# A nanobody interface on an archaeal Toprim domain

## The target surface

The binder covers a patch of nonpolar strand residues, flanked by polar loops and by helices bearing lysine and arginine. This surface belongs to a Toprim domain-containing protein from a Candidatus Woesearchaeota archaeon, and the sequence may represent only one domain.

Target: MEQLNQLKNLKNDEIIVVEGKNDMRALRKLGIDSSIFLLNNRYKSLVERSESLAKSSRVILLLDTDQKGQELTKQMQNHLKDQGVHVNTKLGKTLLRTAGCRTVESLASVLNKTG

Starting nanobody: QVQLQESGGGLVQAGGSLRLSCAASGSDFSDDDMGWYRQAPGKEREFVAGIDWSGRTDYADSVKGRFTISRDNAKNTVYLQMNSLKPEDTAVYYCAVNADYHGLAYLRIRDLISYWGQGTQVTVSS

Co-folded model of the target and the binder:
Amino acid sequence: MEQLNQLKNLKNDEIIVVEGKNDMRALRKLGIDSSIFLLNNRYKSLVERSESLAKSSRVILLLDTDQKGQELTKQMQNHLKDQGVHVNTKLGKTLLRTAGCRTVESLASVLNKTG
Amino acid sequence: QVQLQESGGGLVQAGGSLRLSCAASGSDFSDDDMGWYRQAPGKEREFVAGIDWSGRTDYADSVKGRFTISRDNAKNTVYLQMNSLKPEDTAVYYCAVNADYHGLAYLRIRDLISYWGQGTQVTVSS
């Protein structure tokens, strides 16, 4: 799966942003060992530490695609862009759509069944 | 709330060994990255060792081959085995946890550390 391979092969200046630990666990089960930031009601920490994110230069938002997740994606995208951070929302949305699920934490169970 | 409690510090002769422990409470850190920093008098707090969720490790050049970090997730605890101790290892040693940023390299960035312990003194005499 092309999107999954892209997440496995991120550059050193890229970090994946997910909502919580269950999302991170799902990605780890899929063999994604790339850097991850957990929002988990801590999005202020991401913004307040934007100097460190400027070193990363690119954020990959990988959030749920239901109504709540879409709003969170929009809020985070706008806020990070205002801080000069490059934001990719397409990779995560495409991955969830292609996998046929709307939540990040279900990716591992859904994609492992295709074996 | 979250508490990190270091133990195992003390006075030891050069060439000796100590084992530091850091027991965490108030949250389960099995999926988080954990590490050790140290601060000598008049110096900035500096990275010593880190261990990620999968058990991969990273060490400051000054301690490679002498110190070993390990973790026991069942006890929510991280350890630092310090061998071949030198007087320049004398410092207060601090437990560190990254609960927001996950990636071994982020443990080296002091300002990104989520939680700190209160510290334990290690003194190495000649």
């Amino acid at each position: 799966m092309e999107q999954l391979n892209q997440l496995k092969n991120l550059k050193n200046d890229e970090i994946i942003v997910v909502e919580g630990k269950n999302d991170m666990r799902a990605l780890r089960k899929l063999g994604i060992d790339s850097s991850i930031f957990l929002l988990n009601n801590r999005y202020k920490s991401l913004v307040e530490r934007s100097e460190s994110l400027a070193k990363s230069s690119r954020v990959i938002l990988l959030l749920d695609t239901d109504q709540k997740g879409q709003e969170l994606t929009k809020q985070m995208q706008n806020h990070l862009k205002d801080q000069g951070v490059h934001v990719n929302t397409k990779l995560g949305k495409t991955l969830l759509r292609t996998a046929g699920c709307r939540t990040v934490e279900s990716l591992a169970s859904v994609l492992n069944k295709t074996g | 709330q979250v508490q990190l409690q270091e133990s195992g510090g003390g006075l030891v002769q050069a060439g000796g060994s100590l084992r530091l422990s850091c027991a965490a409470s108030g949250s389960d850190f099995s999926d988080d990255d954990m590490g050790w920093y140290r601060q000598a008098p008049g110096k900035e707090r500096e990275f010593v060792a880190g261990i990620d969720w999968s058990g991969r490790t990273d060490y400051a050049d000054s301690v490679k081959g002498r110190f070993t970090i390990s973790r026991d997730n069942a006890k929510n605890t991280v350890y630092l085995q310090m061998n071949s101790l030198k007087p320049e290892d004398t410092a207060v040693y601090y437990c560190a946890v990254n609960a927001d940023y996950h990636g071994l390299a982020y443990l080296r960035i002091r300002d990104l550390i989520s939680y700190w312990g209160q510290g334990t003194q290690v003194t190495v005499s000649s």

Numbering is sequential along each chain and follows no antibody scheme. Every structure and outcome here comes from computation, and no binding has been measured.

Initially, the binder's CDR1 forms salt bridges with target Lys21 and Arg25, CDR2 lies against target Arg28 and Asp33, and CDR3 runs along target Ile36 to Leu38. Each design mutates the incumbent, the best binder so far, and is compared with it.

## The Ser35 loop and the charged rim

G103N replaces a CDR3 glycine that only grazes target Ser35. The design ranks far lower. The asparagine packs against Ser35 and hydrogen-bonds to it, and binder His102 gains a backbone hydrogen bond to target Arg28, but binder Tyr106 leaves target Ile15. The added side chain may displace the loop.

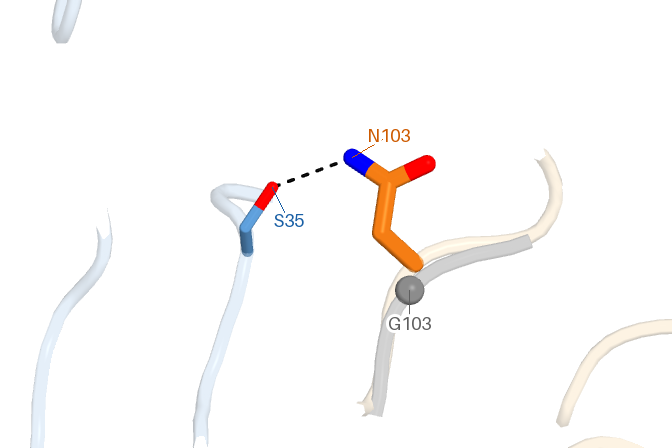
G103N beside target Ser35, with the old side chain gray, the new one orange and target residues blue. These views use one predicted model apiece and draw its polar contacts as dashes; a bond that most other predictions lack is treated as absent in the text.

D31N neutralizes a CDR1 aspartate that packs and forms a salt bridge with target Arg25. The modelled interaction gets weaker. Asparagine barely reaches target Met24 and Arg25, suggesting that charge holds this similarly sized side chain in place.

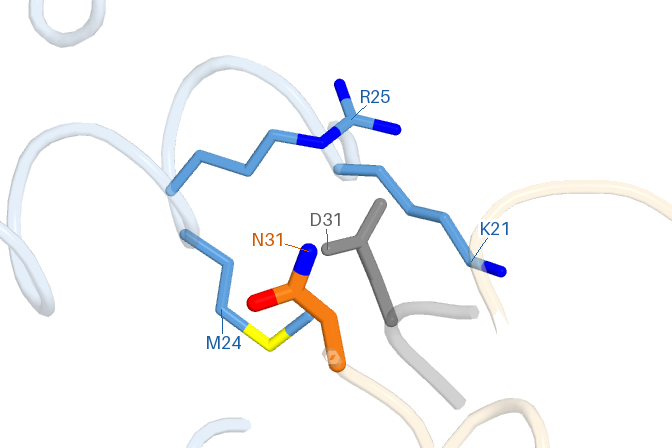
D31N with target Lys21, Met24 and Arg25.

L112M alters a CDR3 leucine resting on target Arg49. This is expected to hurt. Methionine lies against target Lys55 instead, apparently a poor exchange for its more flexible chain.

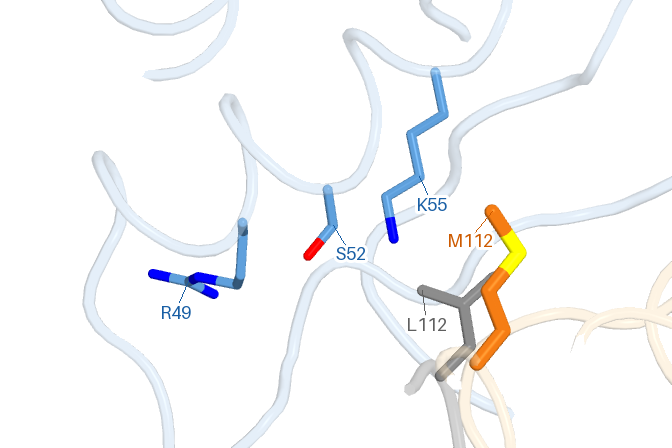
L112M with target Arg49, Ser52 and Lys55.

G103S puts a small polar residue at the glycine skimming target Ser35. The modelled interface deteriorates. Serine packs and hydrogen-bonds with Ser35, while binder Tyr101 bonds to the backbone of target Ser52 and binder Leu112 meets target Lys55. These gains seem not to repay the loss of glycine.

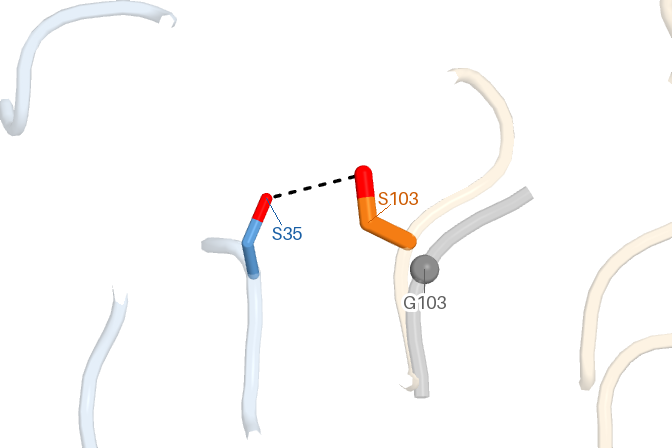
G103S beside target Ser35.

G103A adds just a methyl group at the same light contact with target Ser35. It ranks far below the incumbent, although alanine packs on Ser35 and binder Asp100 on target Asn41. Since even this addition is costly, the loop probably needs glycine's compactness or backbone freedom.

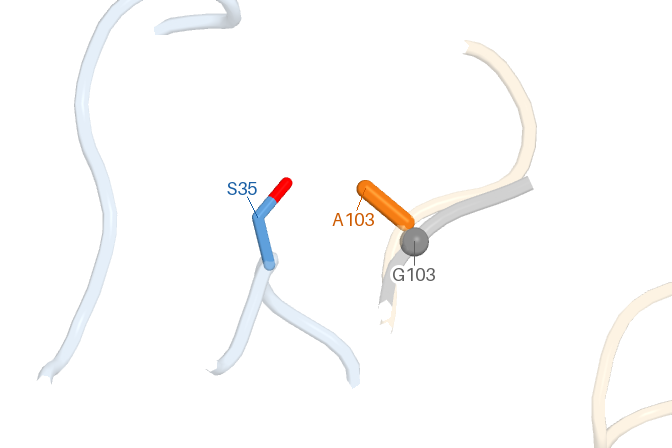
G103A beside target Ser35.

## CDR3 along the strands

A99G removes a methyl group from a residue scarcely touching target Leu38. The ranking is essentially unchanged, so alanine stays. Glycine makes the same marginal contact, suggesting that the methyl contributes little.

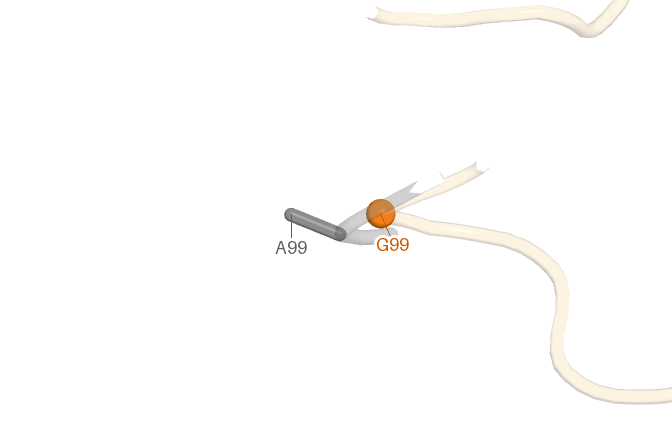
A99G, with no target residue near enough to be drawn.

Y106N replaces the aromatic ring lying on target Ile15. The modelled interaction weakens. Asparagine hydrogen-bonds to target Ser35, and binder Asp111 and Leu112 reach target Lys55, but these contacts apparently cannot substitute for covering the nonpolar isoleucine.

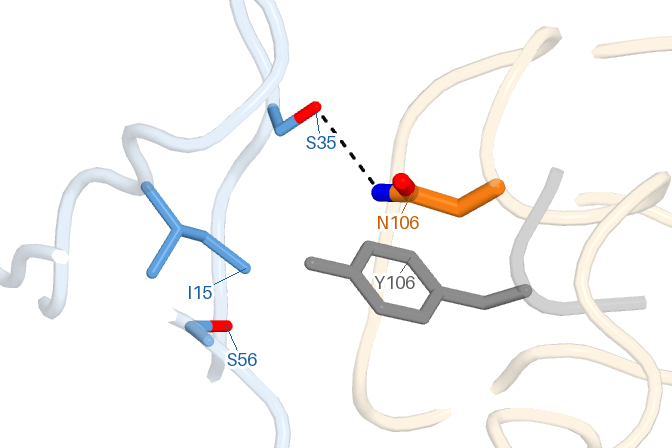
Y106N with target Ile15, Ser35 and Ser56.

Y101F removes the hydroxyl from a ring packed against target Phe37. The modelled interface improves, and this design becomes the incumbent. Phenylalanine keeps Phe37 and adds target Ile15, Ser52 and Leu53. With no hydroxyl to satisfy, the ring can probably settle further into this largely nonpolar patch.

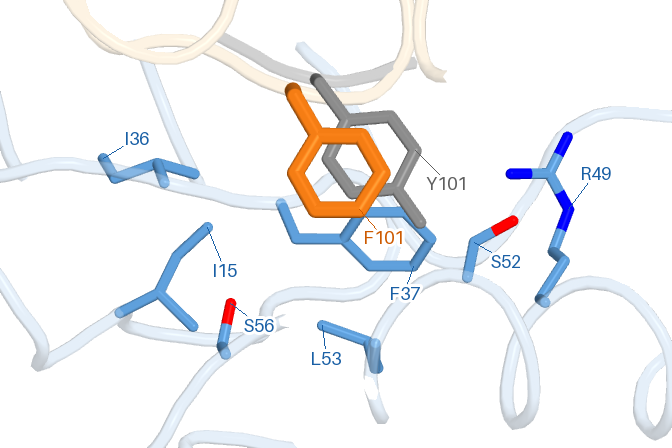
Y101F amid target residues including Ile15, Phe37, Ser52 and Leu53.

A99V enlarges the alanine at the fringe of target Leu38. The design ranks higher, and valine is carried forward. It still hardly touches Leu38, and the backbone hydrogen bond from binder Asp28 to target Lys21 disappears. The contacts do not explain the gain, though a branched residue might steady CDR3.

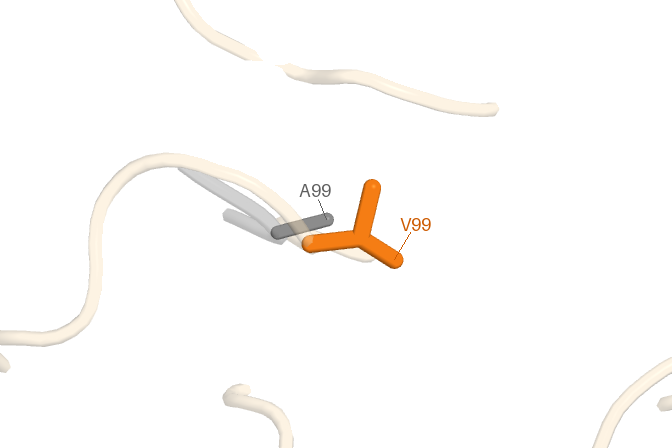
A99V, with no target residue within drawing range.

G103R/Y106L changes both the glycine near target Ser35 and the tyrosine on target Ile15. The pair ranks far lower. No reliable pose emerges, so new contacts cannot be assigned. Earlier substitutions at both positions make either mutation a plausible cause.

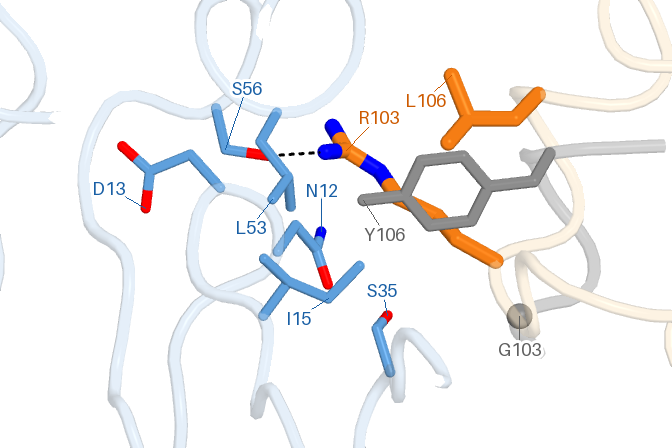
G103R/Y106L with target residues including Ile15 and Ser35.

## The polar margins

A105Q/L112E changes two CDR3 residues that have no steady target contact in the incumbent. Together they are expected to help, and both are kept. Binder Gln105 hydrogen-bonds to target Ser35 and the backbone of target Asn12, while binder Glu112 packs and hydrogen-bonds with target Ser52. Longer polar side chains plausibly suit these margins, but neither mutation can be credited alone.

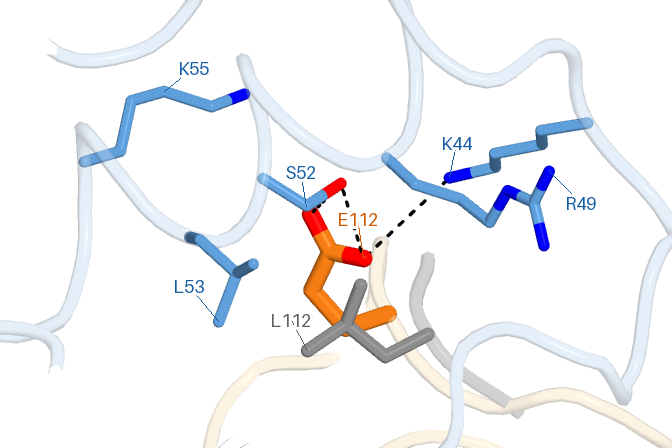
L112E with target Lys44, Arg49, Ser52, Leu53 and Lys55.

D100W replaces an aspartate that now packs on target Phe37 and pairs its backbone with that of target Leu38. The design ranks about level and is not adopted. Tryptophan preserves both contacts and reaches target Asn40 and Asn41, perhaps gaining only enough to offset the loss of aspartate.

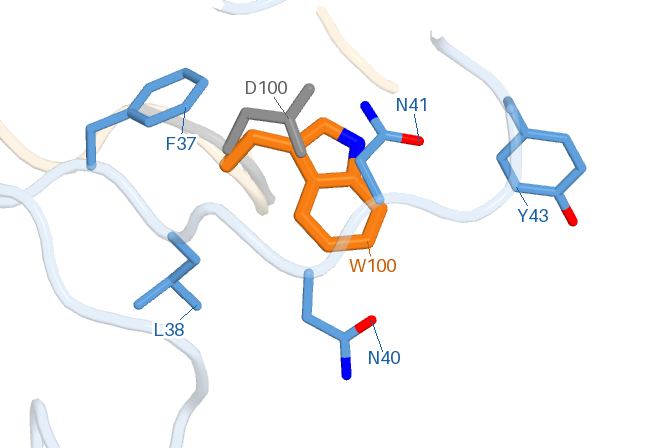
D100W with target Phe37, Leu38, Asn40, Asn41 and Tyr43.

R56K/D100I changes a CDR2 arginine, by now only brushing target Asp33, and the aspartate against target Phe37 and Leu38. The modelled interaction gets weaker. Binder Lys56 forms a salt bridge with Asp33 and binder Ile100 retains the aspartate's contacts, so the contacts neither explain the decline nor identify its source.

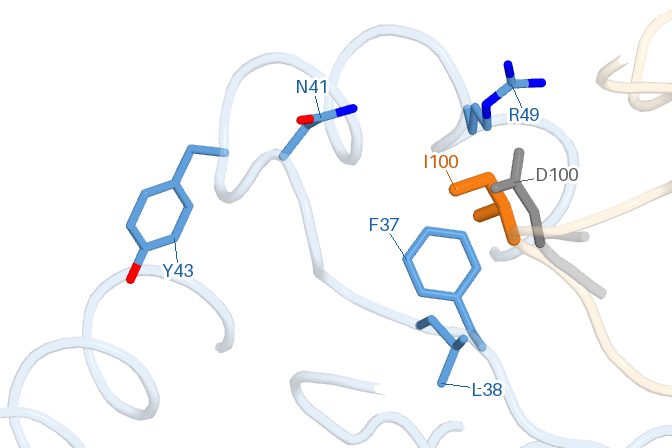
D100I with target Phe37, Leu38, Asn41, Tyr43 and Arg49.

## The nonpolar centre and its surroundings

F101M replaces the ring seated among target Ile15, Phe37, Ser52 and Leu53. The change is expected to hurt. Methionine loses Leu53 while keeping the others, suggesting that a flexible chain fills this site less well than phenylalanine.

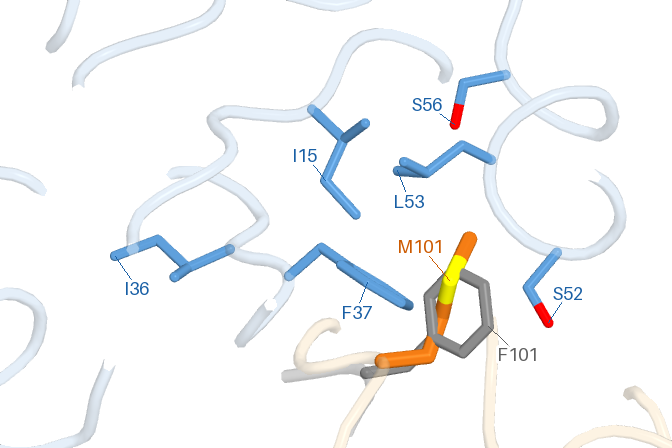
F101M amid target residues including Ile15, Phe37, Ser52 and Leu53.

Y106I/Y115P replaces two binder tyrosines. The first now packs on target Ile15 and Ser56 and hydrogen-bonds to target Ser57, while the second grazes target Tyr43. The modelled interface deteriorates sharply. Isoleucine barely meets target Ile15 and Ser35, and proline has no steady contact. Binder Gln105 loses its hydrogen bonds and binder Glu112 its packing on target Ser52. Either mutation could have unsettled CDR3.

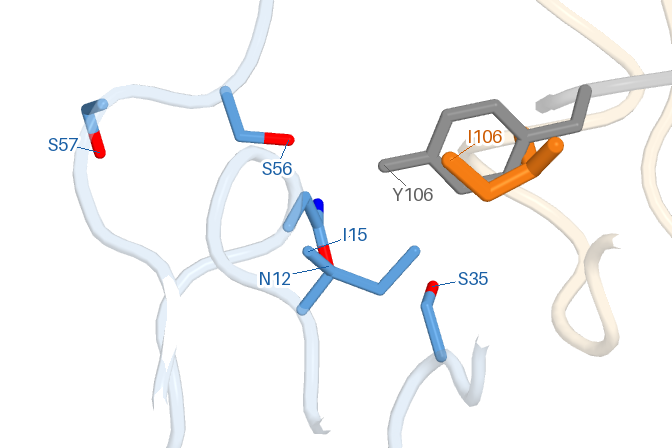
Y106I with target Asn12, Ile15, Ser35, Ser56 and Ser57.

H102I replaces a histidine that packs on target Met24, Ile36 and Leu38 and pairs backbones with Ile36. The design ranks far lower. Isoleucine keeps all these contacts, leaving the loss unexplained, though histidine's flat, polar ring may fit better than a branched hydrocarbon.

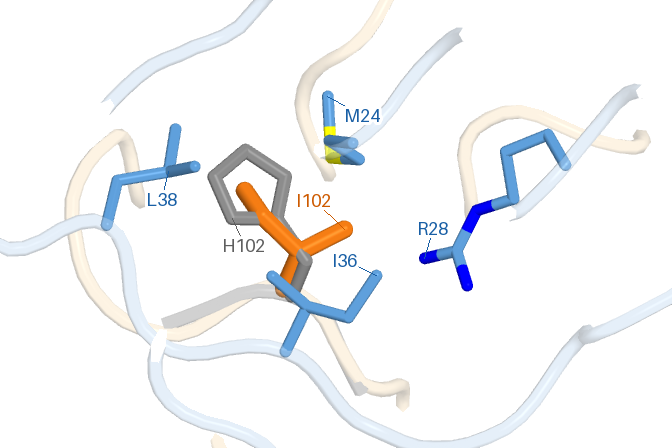
H102I with target Met24, Arg28, Ile36 and Leu38.

D111G removes a CDR3 side chain with no steady target contact. The ranking barely moves, and the incumbent stands. Glycine makes no lasting contact either, consistent with a position outside the interface.

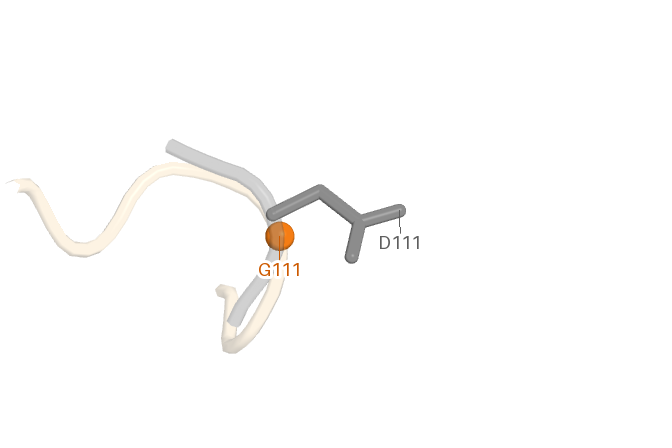
D111G, with no target residue close enough to be shown.

## The assembled interface

The best design carries A99V/Y101F/A105Q/L112E. It ranks far higher than the starting nanobody, and its interface is predicted with confidence.

Final nanobody: QVQLQESGGGLVQAGGSLRLSCAASGSDFSDDDMGWYRQAPGKEREFVAGIDWSGRTDYADSVKGRFTISRDNAKNTVYLQMNSLKPEDTAVYYCAVNVDFHGLQYLRIRDEISYWGQGTQVTVSS

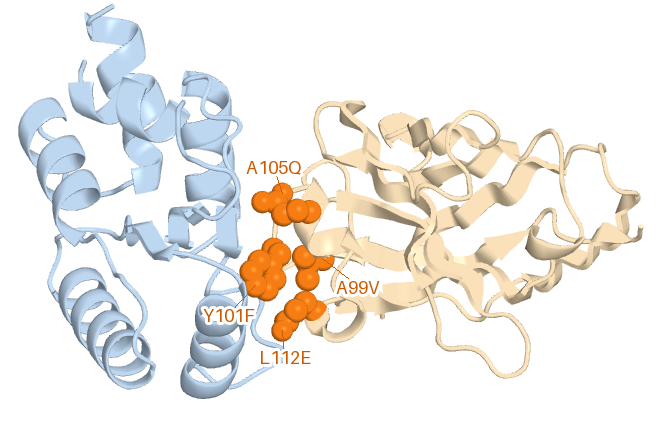
The final complex, with the target pale blue, the binder pale orange and side chains that differ from the start as orange spheres.

The predictions favor a CDR3 that pairs its backbone with target Ile36 and Leu38 and lays rings across the neighbouring nonpolar surface. On the binder, position 101 does best with phenylalanine against target Ile15, Phe37 and Leu53. Position 102 prefers histidine beside target Met24, and position 106 tyrosine over target Ile15. Glycine is preferred at 103, and valine at 99 despite its minimal contact.

Around this centre, the models favor charged and polar partners. Binder Asp31 pairs with target Arg25, and binder Gln105 and Glu112, supported only as a pair, supply hydrogen bonds at the margins. Binder Asp32 pairs with target Lys21 and binder Trp53 packs on target Arg28 and Asp33, although neither position is varied. Position 100 tolerates tryptophan and position 111 glycine, without gain.

The changes to avoid, by these predictions, are adding a side chain at 103, neutralizing 31, and giving up the rings at 101, 102 or 106. A new hydrogen bond or salt bridge does not by itself signal stronger predicted binding.